A phenylalanine on a loop of deoxynucleotide monophosphate kinase marks the site studied here, with an arginine beside it and helices rich in charged and polar side chains nearby. The binder is a nanobody, numbered sequentially along its chain. Every structure and outcome described here is computed, and none is measured.

Target sequence: MDREQMIIGLYSPAPQSGKSEVARELGKYGFVRKGFADALKAMIRPLLAAFGFAEVVIEKLVATGDGKETHLDAIGATPRYLMQTIGSDWGRQTINPDLWIKAVLNDARPDMLVIDDVRFPNEYDAIRAEGGQVWKVFRPGRAPTNQHPSEGLLEDREFDEVIVNDGSLFTLATKVRNALTGPF

Starting nanobody: QVQLQESGGGLVQAGGSLRLSCAASGNIFSDDIMGWYRQAPGKERELVAGIAILDATYYADSVKGRFTISRDNAKNTVYLQMNSLKPEDTAVYYCAVYDPYDRSDDSEALYWGQGTQVTVSS

Predicted complex (target, then binder):
């Protein structure tokens, strides 16, 4: 029996293009929102809790990244250092180069999945290998002062949809609905 | 704390080559995202080339085919090989480091170098 499955990765060539708003709209259609950094962030939380950090502080450090360069004396490292060593030295280099991708793209994944932080070619390739789509979210006229080196990595790739975020939230919602249903 | 030091700039005739180096002190990870930027007098700083996880690379259209970014993780150094240089490439070149796990739309560079001057004469 075939079950409905849909994977959508969201990519933007520039910051503040509206990926979070697109992901939120997809949530109205049953999509569960995940990010490729989610599992890593989840692994750090109980360690911080064990050192006695309050939950509000942990959420700030892990979810928003505020204070990620602040040295945590009890631990002897910064939150950034913890995430980098676990994510890179252990996860990708010791265990599996695709570890964090597979933590999202595995058989236990939601039937309707939106990944809102696609940046790298291997992430794009993994989504498409699973039969998923990658959508580009673009806001015209927004040029950052310092373009992030990874935000243009996919500009020469094909996208299943291009969402031009040039109007109201209502217009954006209509574009998401149309992209899901297609012309027919 | 990380300090970035660019080197390898200088004066070169059009058509020539230069290799820029950006040496990092402190905790730089093999998966850190590195970028080369340039700023010509009176212009905004622009991204020239980037290197990300698994050595995925980015190049601005103006330098594609002429510039190559690479890195040597054992030396904590990123390079920009600049071939077929044009007078339009004259600028101060900066390197920057970004956190690959900061997936926010407004992620900022963790560290910037002081810059190295590249001057291409005709």
């Amino acid at each position: 029996m075939d079950r409905e499955q849909m994977i959508i990765g969201l990519y933007s060539p520039a910051p503040q293009s509206g990926k979070s708003e697109v992901a939120r709209e997809l949530g109205k259609y049953g999509f569960v929102r995940k990010g490729f950094a989610d599992a890593l962030k989840a692994m750090i939380r109980p360690l911080l809790a064990a050192f006695g950090f309050a939950e509000v502080v942990i959420e700030k450090l892990v979810a928003t990244g505020d204070g990620k360069e602040t040295h945590l004396d009890a631990i002897g490292a910064t939150p950034r250092y913890l995430m980098q060593t676990i994510g890179s030295d252990w996860g990708r280099q010791t265990i599996n180069p695709d570890l964090w991708i597979k933590a999202v793209l595995n058989d236990a994944r939601p039937d309707m999945l939106v990944i809102d932080d696609v940046r790298f070619p291997n992430e794009y390739d993994a989504i498409r290998a699973e039969g998923g789509q990658v959508w580009k979210v673009f806001r015209p006229g927004r040029a950052p002062t310092n373009q992030h080196p990874s935000e243009g990595l996919l500009e020469d790739r094909e996208f299943d949809e291009v969402i031009v975020n040039d109007g109201s939230l209502f217009t954006l919602a209509t574009k998401v609905r149309n992209a899901l249903t297609g012309p027919f | 704390q990380v300090q970035l030091q660019e080197s390898g700039g200088g004066l070169v005739q059009a058509g020539g080559s230069l290799r820029l180096s950006c040496a990092a002190s402190g905790n730089i990870f093999s998966d850190d995202i590195m970028g080369w930027y340039r700023q010509a007098p009176g212009k905004e700083r622009e991204l020239v080339a980037g290197i990300a996880i698994l050595d995925a690379t980015y190049y601005a259209d103006s330098v594609k085919g002429r510039f190559t970014i690479s890195r040597d993780n054992a030396k904590n150094t990123v390079y920009l090989q600049m071939n077929s240089l044009k007078p339009e490439d004259t600028a101060v070149y900066y390197c920057a480091v970004y956190d690959p796990y900061d997936r926010s739309d407004d992620s900022e560079a963790l560290y910037w170098g002081q810059g190295t001057q590249v001057t291409v004469s005709s």

Each trial alters the template, the best design so far, and is compared with it.

Trial 1 makes I33V in CDR1, where Ile33 rests against the target's Phe120, His148 and Pro149. The variant is predicted to bind more weakly and is set aside. Valine keeps Phe120 and Pro149 but trades His148 for Ser150, so the shorter side chain may fit this loop surface less well in the present template.

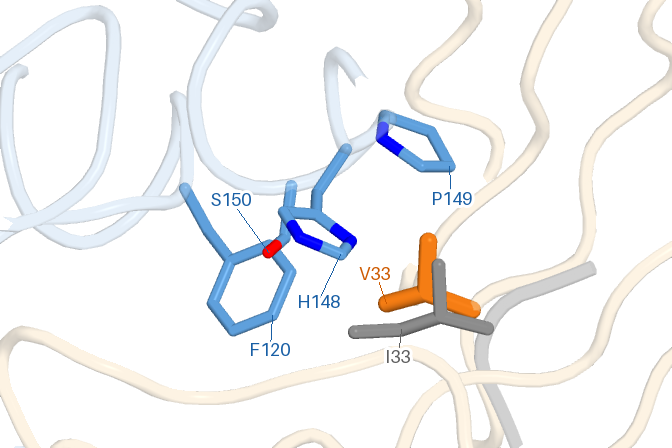
I33V, with the old side chain in gray, the new one in orange, and target residues Phe120, His148, Pro149 and Ser150 in blue. Here and below, any dashes link polar atoms that lie close in one sampled model; a bond that most other predictions lack is treated as absent in the text.

Trial 2 tests A56S in CDR2, at an alanine touching the target's Pro121 and Leu153. Predicted binding is essentially unchanged, and the template stays. Serine retains only Pro121, and its hydroxyl finds no partner on this nonpolar patch.

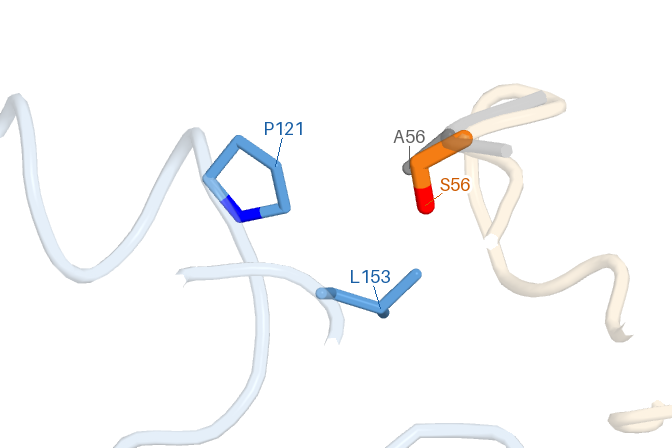
A56S beside target residues Pro121 and Leu153.

In trial 3, D32W replaces a CDR1 aspartate that forms a salt bridge with the target's Arg80 and a hydrogen bond with Gln84. The variant ranks level with the template and is not kept. Tryptophan only grazes Gln84, and the binder's Asp99 and Asp102 lose their salt bridges to the target's Lys68. The contacts do not explain why these losses cost so little.

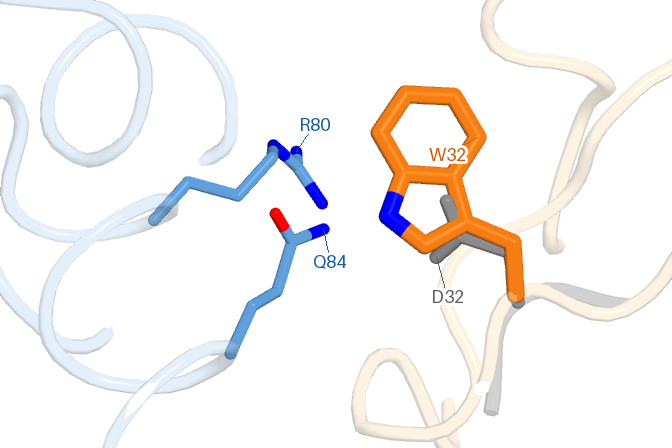
D32W beside target residues Arg80 and Gln84.

Trial 4 introduces Y101P in CDR3. Tyr101 lies against the target's Leu40, Met83, Gln84, Gly87 and Arg92, with hydrogen bonds to Gly87, Ser88 and Arg92. The substitution is predicted to impair binding severely and is dropped. No reliable pose emerges. Proline probably leaves the space between these helical residues empty, and it may also distort the loop.

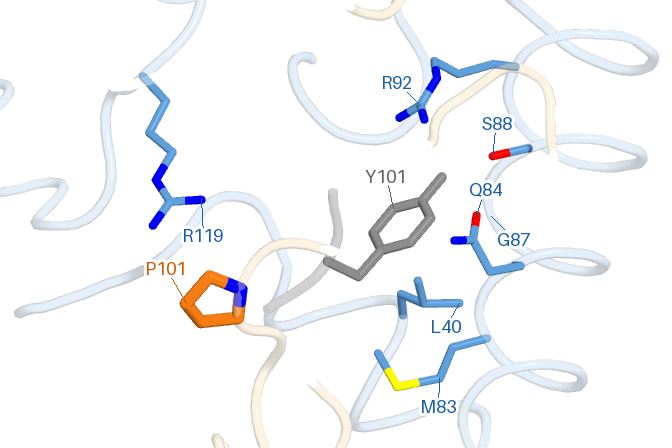
Y101P laid onto the earlier design's pose, among target residues Leu40, Met83, Gln84, Gly87, Ser88 and Arg92.

Trial 5 makes T57D in CDR2, where threonine just brushes the target's Leu153. The ranking holds steady, as does the template. Aspartate is equally peripheral, so its charge likely has little to act on.

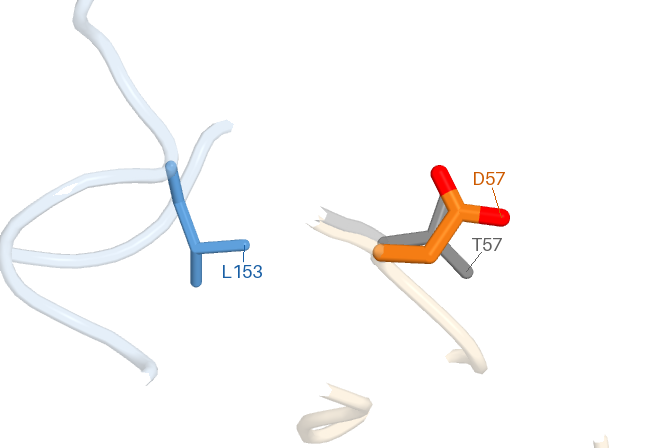
T57D near target residue Leu153.

Trial 6 brings D99T to CDR3, where Asp99 pairs with the target's Lys68 and leans on Arg80. This is predicted to diminish binding sharply, so the aspartate stays. Threonine touches Arg80 and Gln84 but forms no salt bridge, and the binder's Asp32 loses its own to Arg80. Negative charge probably matters between these basic residues, although trial 3 shows that broken salt bridges alone cannot explain the drop.

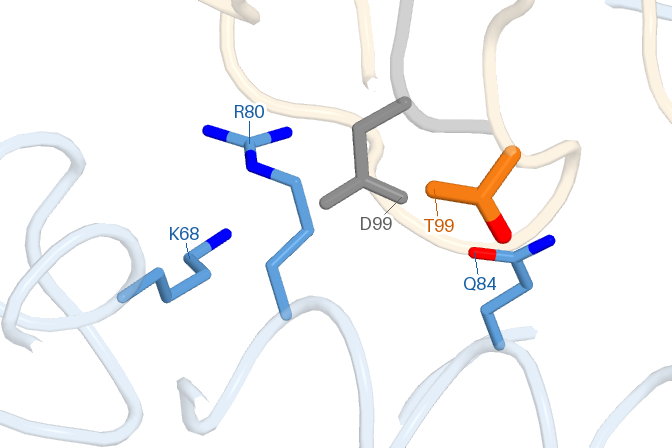
D99T among target residues Lys68, Arg80 and Gln84.

Trial 7 tries P100Y in CDR3, at a proline touching the target's Gln84. The variant is predicted to bind more tightly and becomes the template. Tyr100 packs against the target's Phe120 instead, and this meeting of aromatic rings may outweigh the loss of the hydrogen bond from the binder's Tyr101 to Arg92.

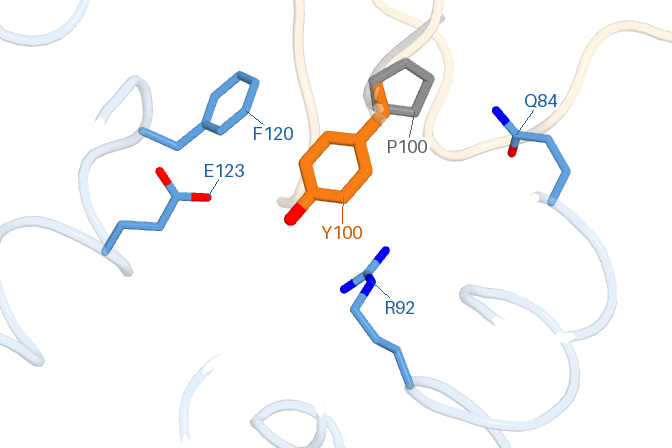
P100Y among target residues Gln84, Arg92, Phe120 and Glu123.

In trial 8, Y101F removes the hydroxyl from the ring lodged among the target's Leu40, Met83, Gln84 and Gly87, where the tyrosine hydrogen bonds to Gly87 and Ser88. Predicted binding hardly moves, and tyrosine is retained. Phenylalanine lacks those bonds but contacts Leu40, Gln84, Gly87 and the target's Trp100. The ring therefore seems to matter more than the hydroxyl.

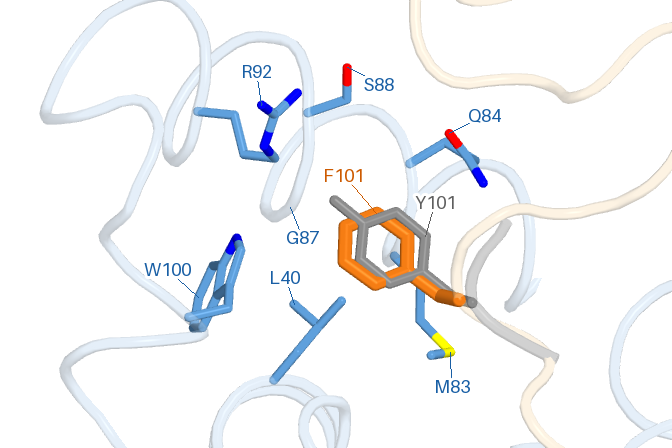
Y101F among target residues Leu40, Met83, Gln84, Gly87, Ser88 and Trp100.

Trial 9 makes D31Y in CDR1, where Asp31 has a hydrogen bond to the target's Ser88 and a salt bridge to Arg92. The variant ranks far lower and is discarded. Tyrosine rests on Ser88 and Asp89 with neither polar link, and the binder's Ser30 loses its hydrogen bond to Gln93. A compact carboxylate apparently suits this spot better than a large neutral ring.

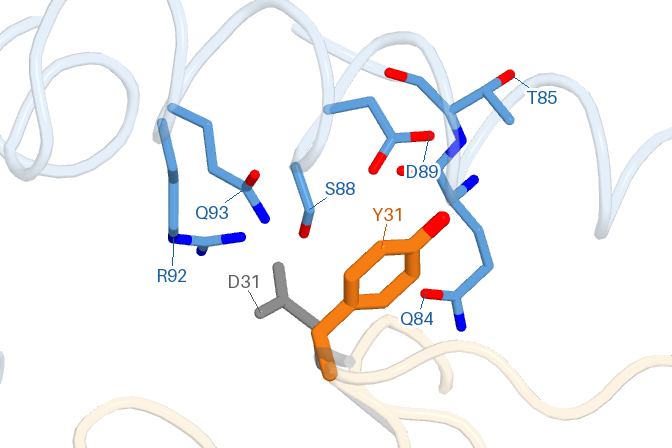
D31Y beside target residues Ser88, Asp89, Arg92 and Gln93.

Trial 10 tests Y101R, again at the tyrosine nestled against the target's Leu40, Met83, Gln84 and Gly87. Arginine is predicted to impair binding greatly and is not adopted. The complex cannot be modelled with confidence. A positive charge is probably unwelcome in a partly nonpolar pocket near the target's Arg92, and of the residues tried here only the aromatic ones are tolerated.

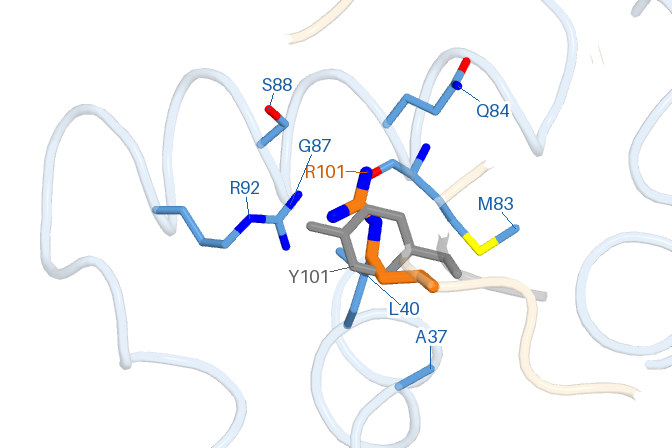
Y101R among target residues Leu40, Met83, Gln84, Gly87, Ser88 and Arg92.

Trial 11 introduces I33R, with Ile33 now touching the target's Phe120 and Pro149. The variant is predicted to bind much more weakly, leaving the template as it is. Its placement on the target is uncertain, but a long, charged side chain plausibly cannot fit against these nonpolar rings.

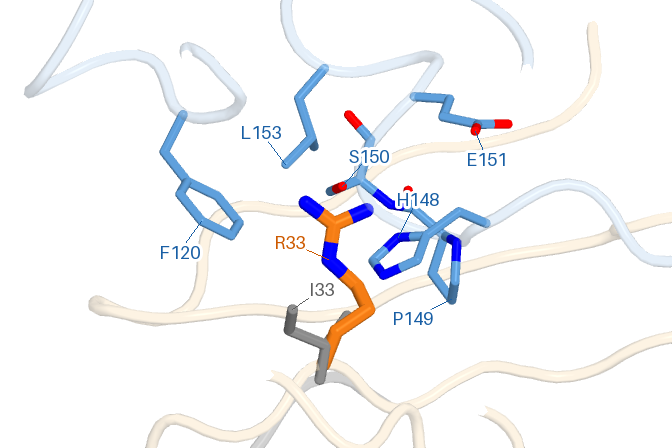
I33R laid onto the earlier design's pose, near target residues Phe120, His148, Pro149 and Ser150.

Trial 12 combines I53Y and Y101F. Ile53 in CDR2 touches the target's Phe120, while Tyr101 occupies its pocket by Leu40 and Met83. The pair ranks lower and is not carried forward. Tyr53 contacts Arg92 and Asn122 in place of Phe120, and Phe101 keeps the pocket without the hydrogen bonds. Since Y101F alone is neutral on this template, the bulkier residue at 53 is the likelier cause.

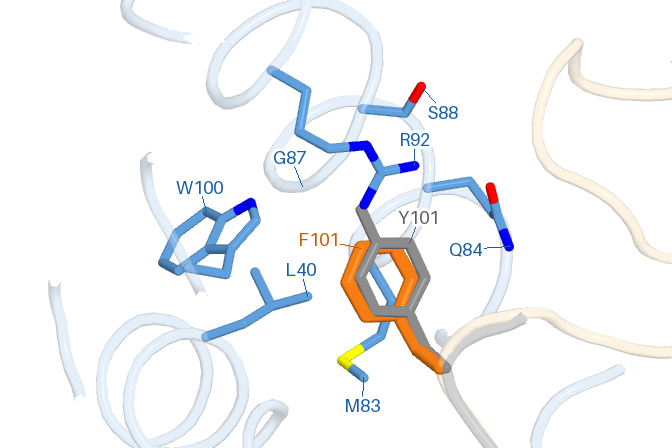
Y101F, one of the paired substitutions, among target residues Leu40, Met83, Gln84, Gly87, Ser88 and Trp100.

Trial 13 pairs Y98G with Y100P in CDR3, where Tyr98 lies on the target's His148 and Pro149, and Tyr100 on Phe120. Together they are predicted to boost binding, and this variant is the new template. Gly98 scarcely reaches the target and Pro100 returns to Gln84. The binder's Asp99 gains a backbone hydrogen bond to His148, and Ile33 reaches Ser150. With the original proline restored, only Y98G separates this design from the start, which points to glycine as the source of the gain over that design. Removing the ring may let the target's loop settle closer.

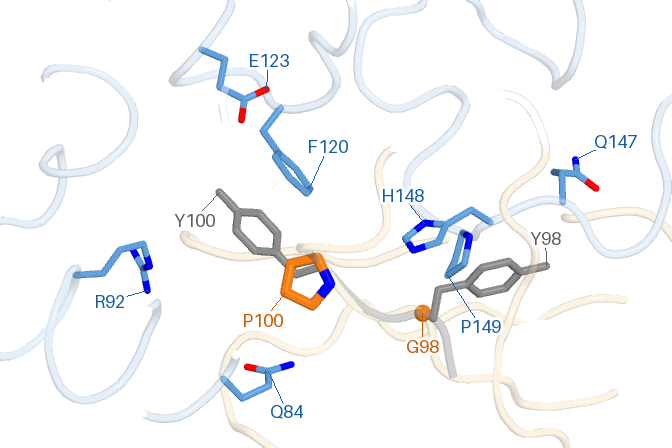
Y98G and Y100P with target residues Gln84, Phe120, His148 and Pro149.

In trial 14, D32L replaces the aspartate that is again bonded to the target's Arg80 and Gln84. The variant ranks about the same and is not kept. Leucine makes no lasting contact, while the binder's Ser30 picks up hydrogen bonds to the target's Asp89. As with tryptophan, the salt bridge appears dispensable, perhaps because CDR1 can rearrange.

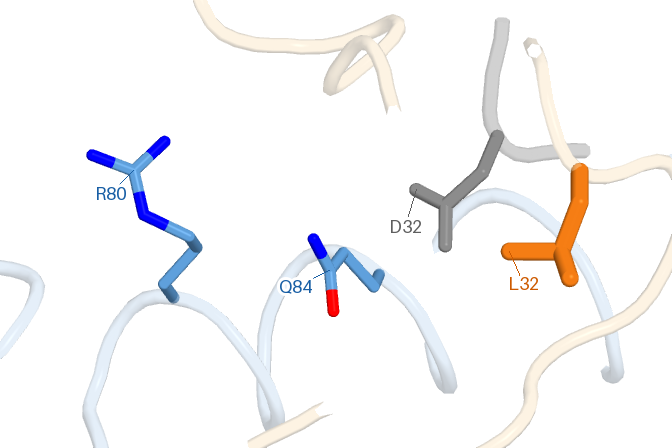
D32L beside target residues Arg80 and Gln84.

Trial 15 repeats I33V, with Ile33 now against the target's Phe120, Pro149 and Ser150. The substitution is predicted to improve binding and joins the template. Valine keeps these contacts and adds His148, and the binder's Pro100 now reaches Phe120. The background differs from trial 1 only at position 98, so the smaller side chain may pay off only once Gly98 allows closer packing.

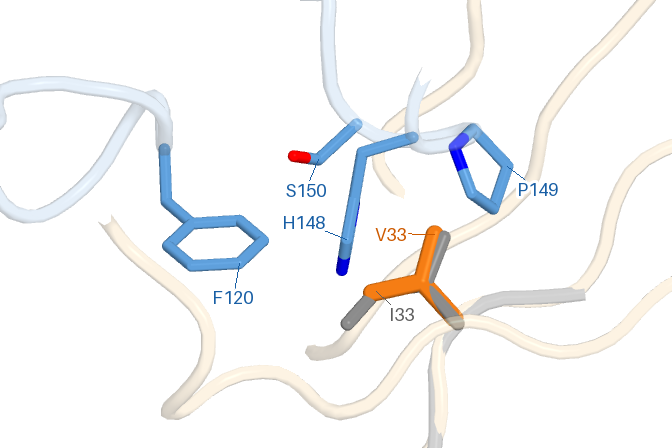
I33V with target residues Phe120, His148, Pro149 and Ser150.

Trial 16 makes S30K in CDR1, where serine sits at the fringe of the target's Gln93. Predicted binding is unaffected, and serine stays. Lysine is just as loosely engaged and probably points into solvent.

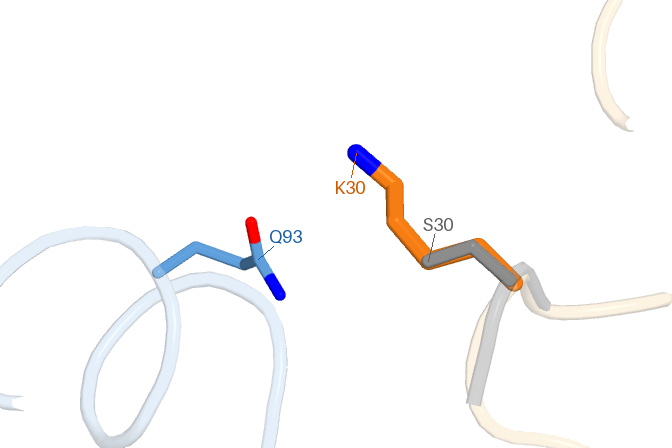
S30K near target residue Gln93.

The best design is the template from trial 15, which differs from the start by I33V and Y98G. It ranks far higher than the starting nanobody, and its interface is predicted with confidence.

Final nanobody: QVQLQESGGGLVQAGGSLRLSCAASGNIFSDDVMGWYRQAPGKERELVAGIAILDATYYADSVKGRFTISRDNAKNTVYLQMNSLKPEDTAVYYCAVGDPYDRSDDSEALYWGQGTQVTVSS

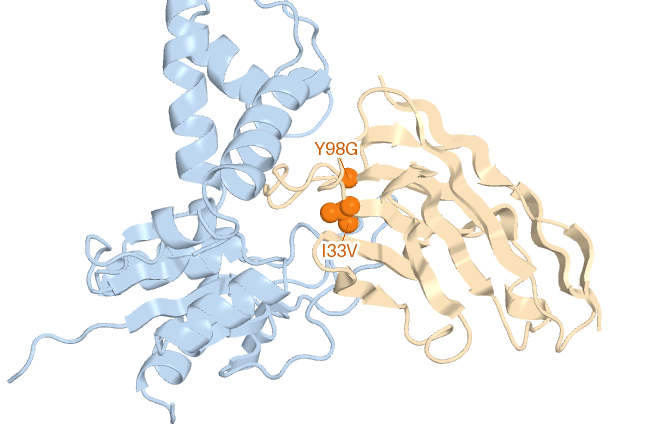
The whole final complex, with the target in pale blue, the binder in pale orange, and side chains that differ from the start as orange spheres.

The predictions favor an aromatic ring at binder position 101, tyrosine or phenylalanine, in the pocket by the target's Leu40, Gln84 and Gly87. They favor aspartate at 31, facing Ser88 and Arg92, and at 99, between Lys68 and Arg80. Against the target's Phe120 and its loop from His148 to Ser150, they favor compact nonpolar packing, with valine at 33 provided glycine is at 98. The binder's Asp102 and Arg103 also form modelled salt bridges, the first to Lys68 and the second to Asp117 and Glu123, though neither is tested. Positions 30, 32, 56 and 57 tolerate the substitutions tried without a predicted gain. The computed results argue against proline or arginine at 101, arginine at 33, tyrosine at 31, threonine at 99 and, probably, tyrosine at 53.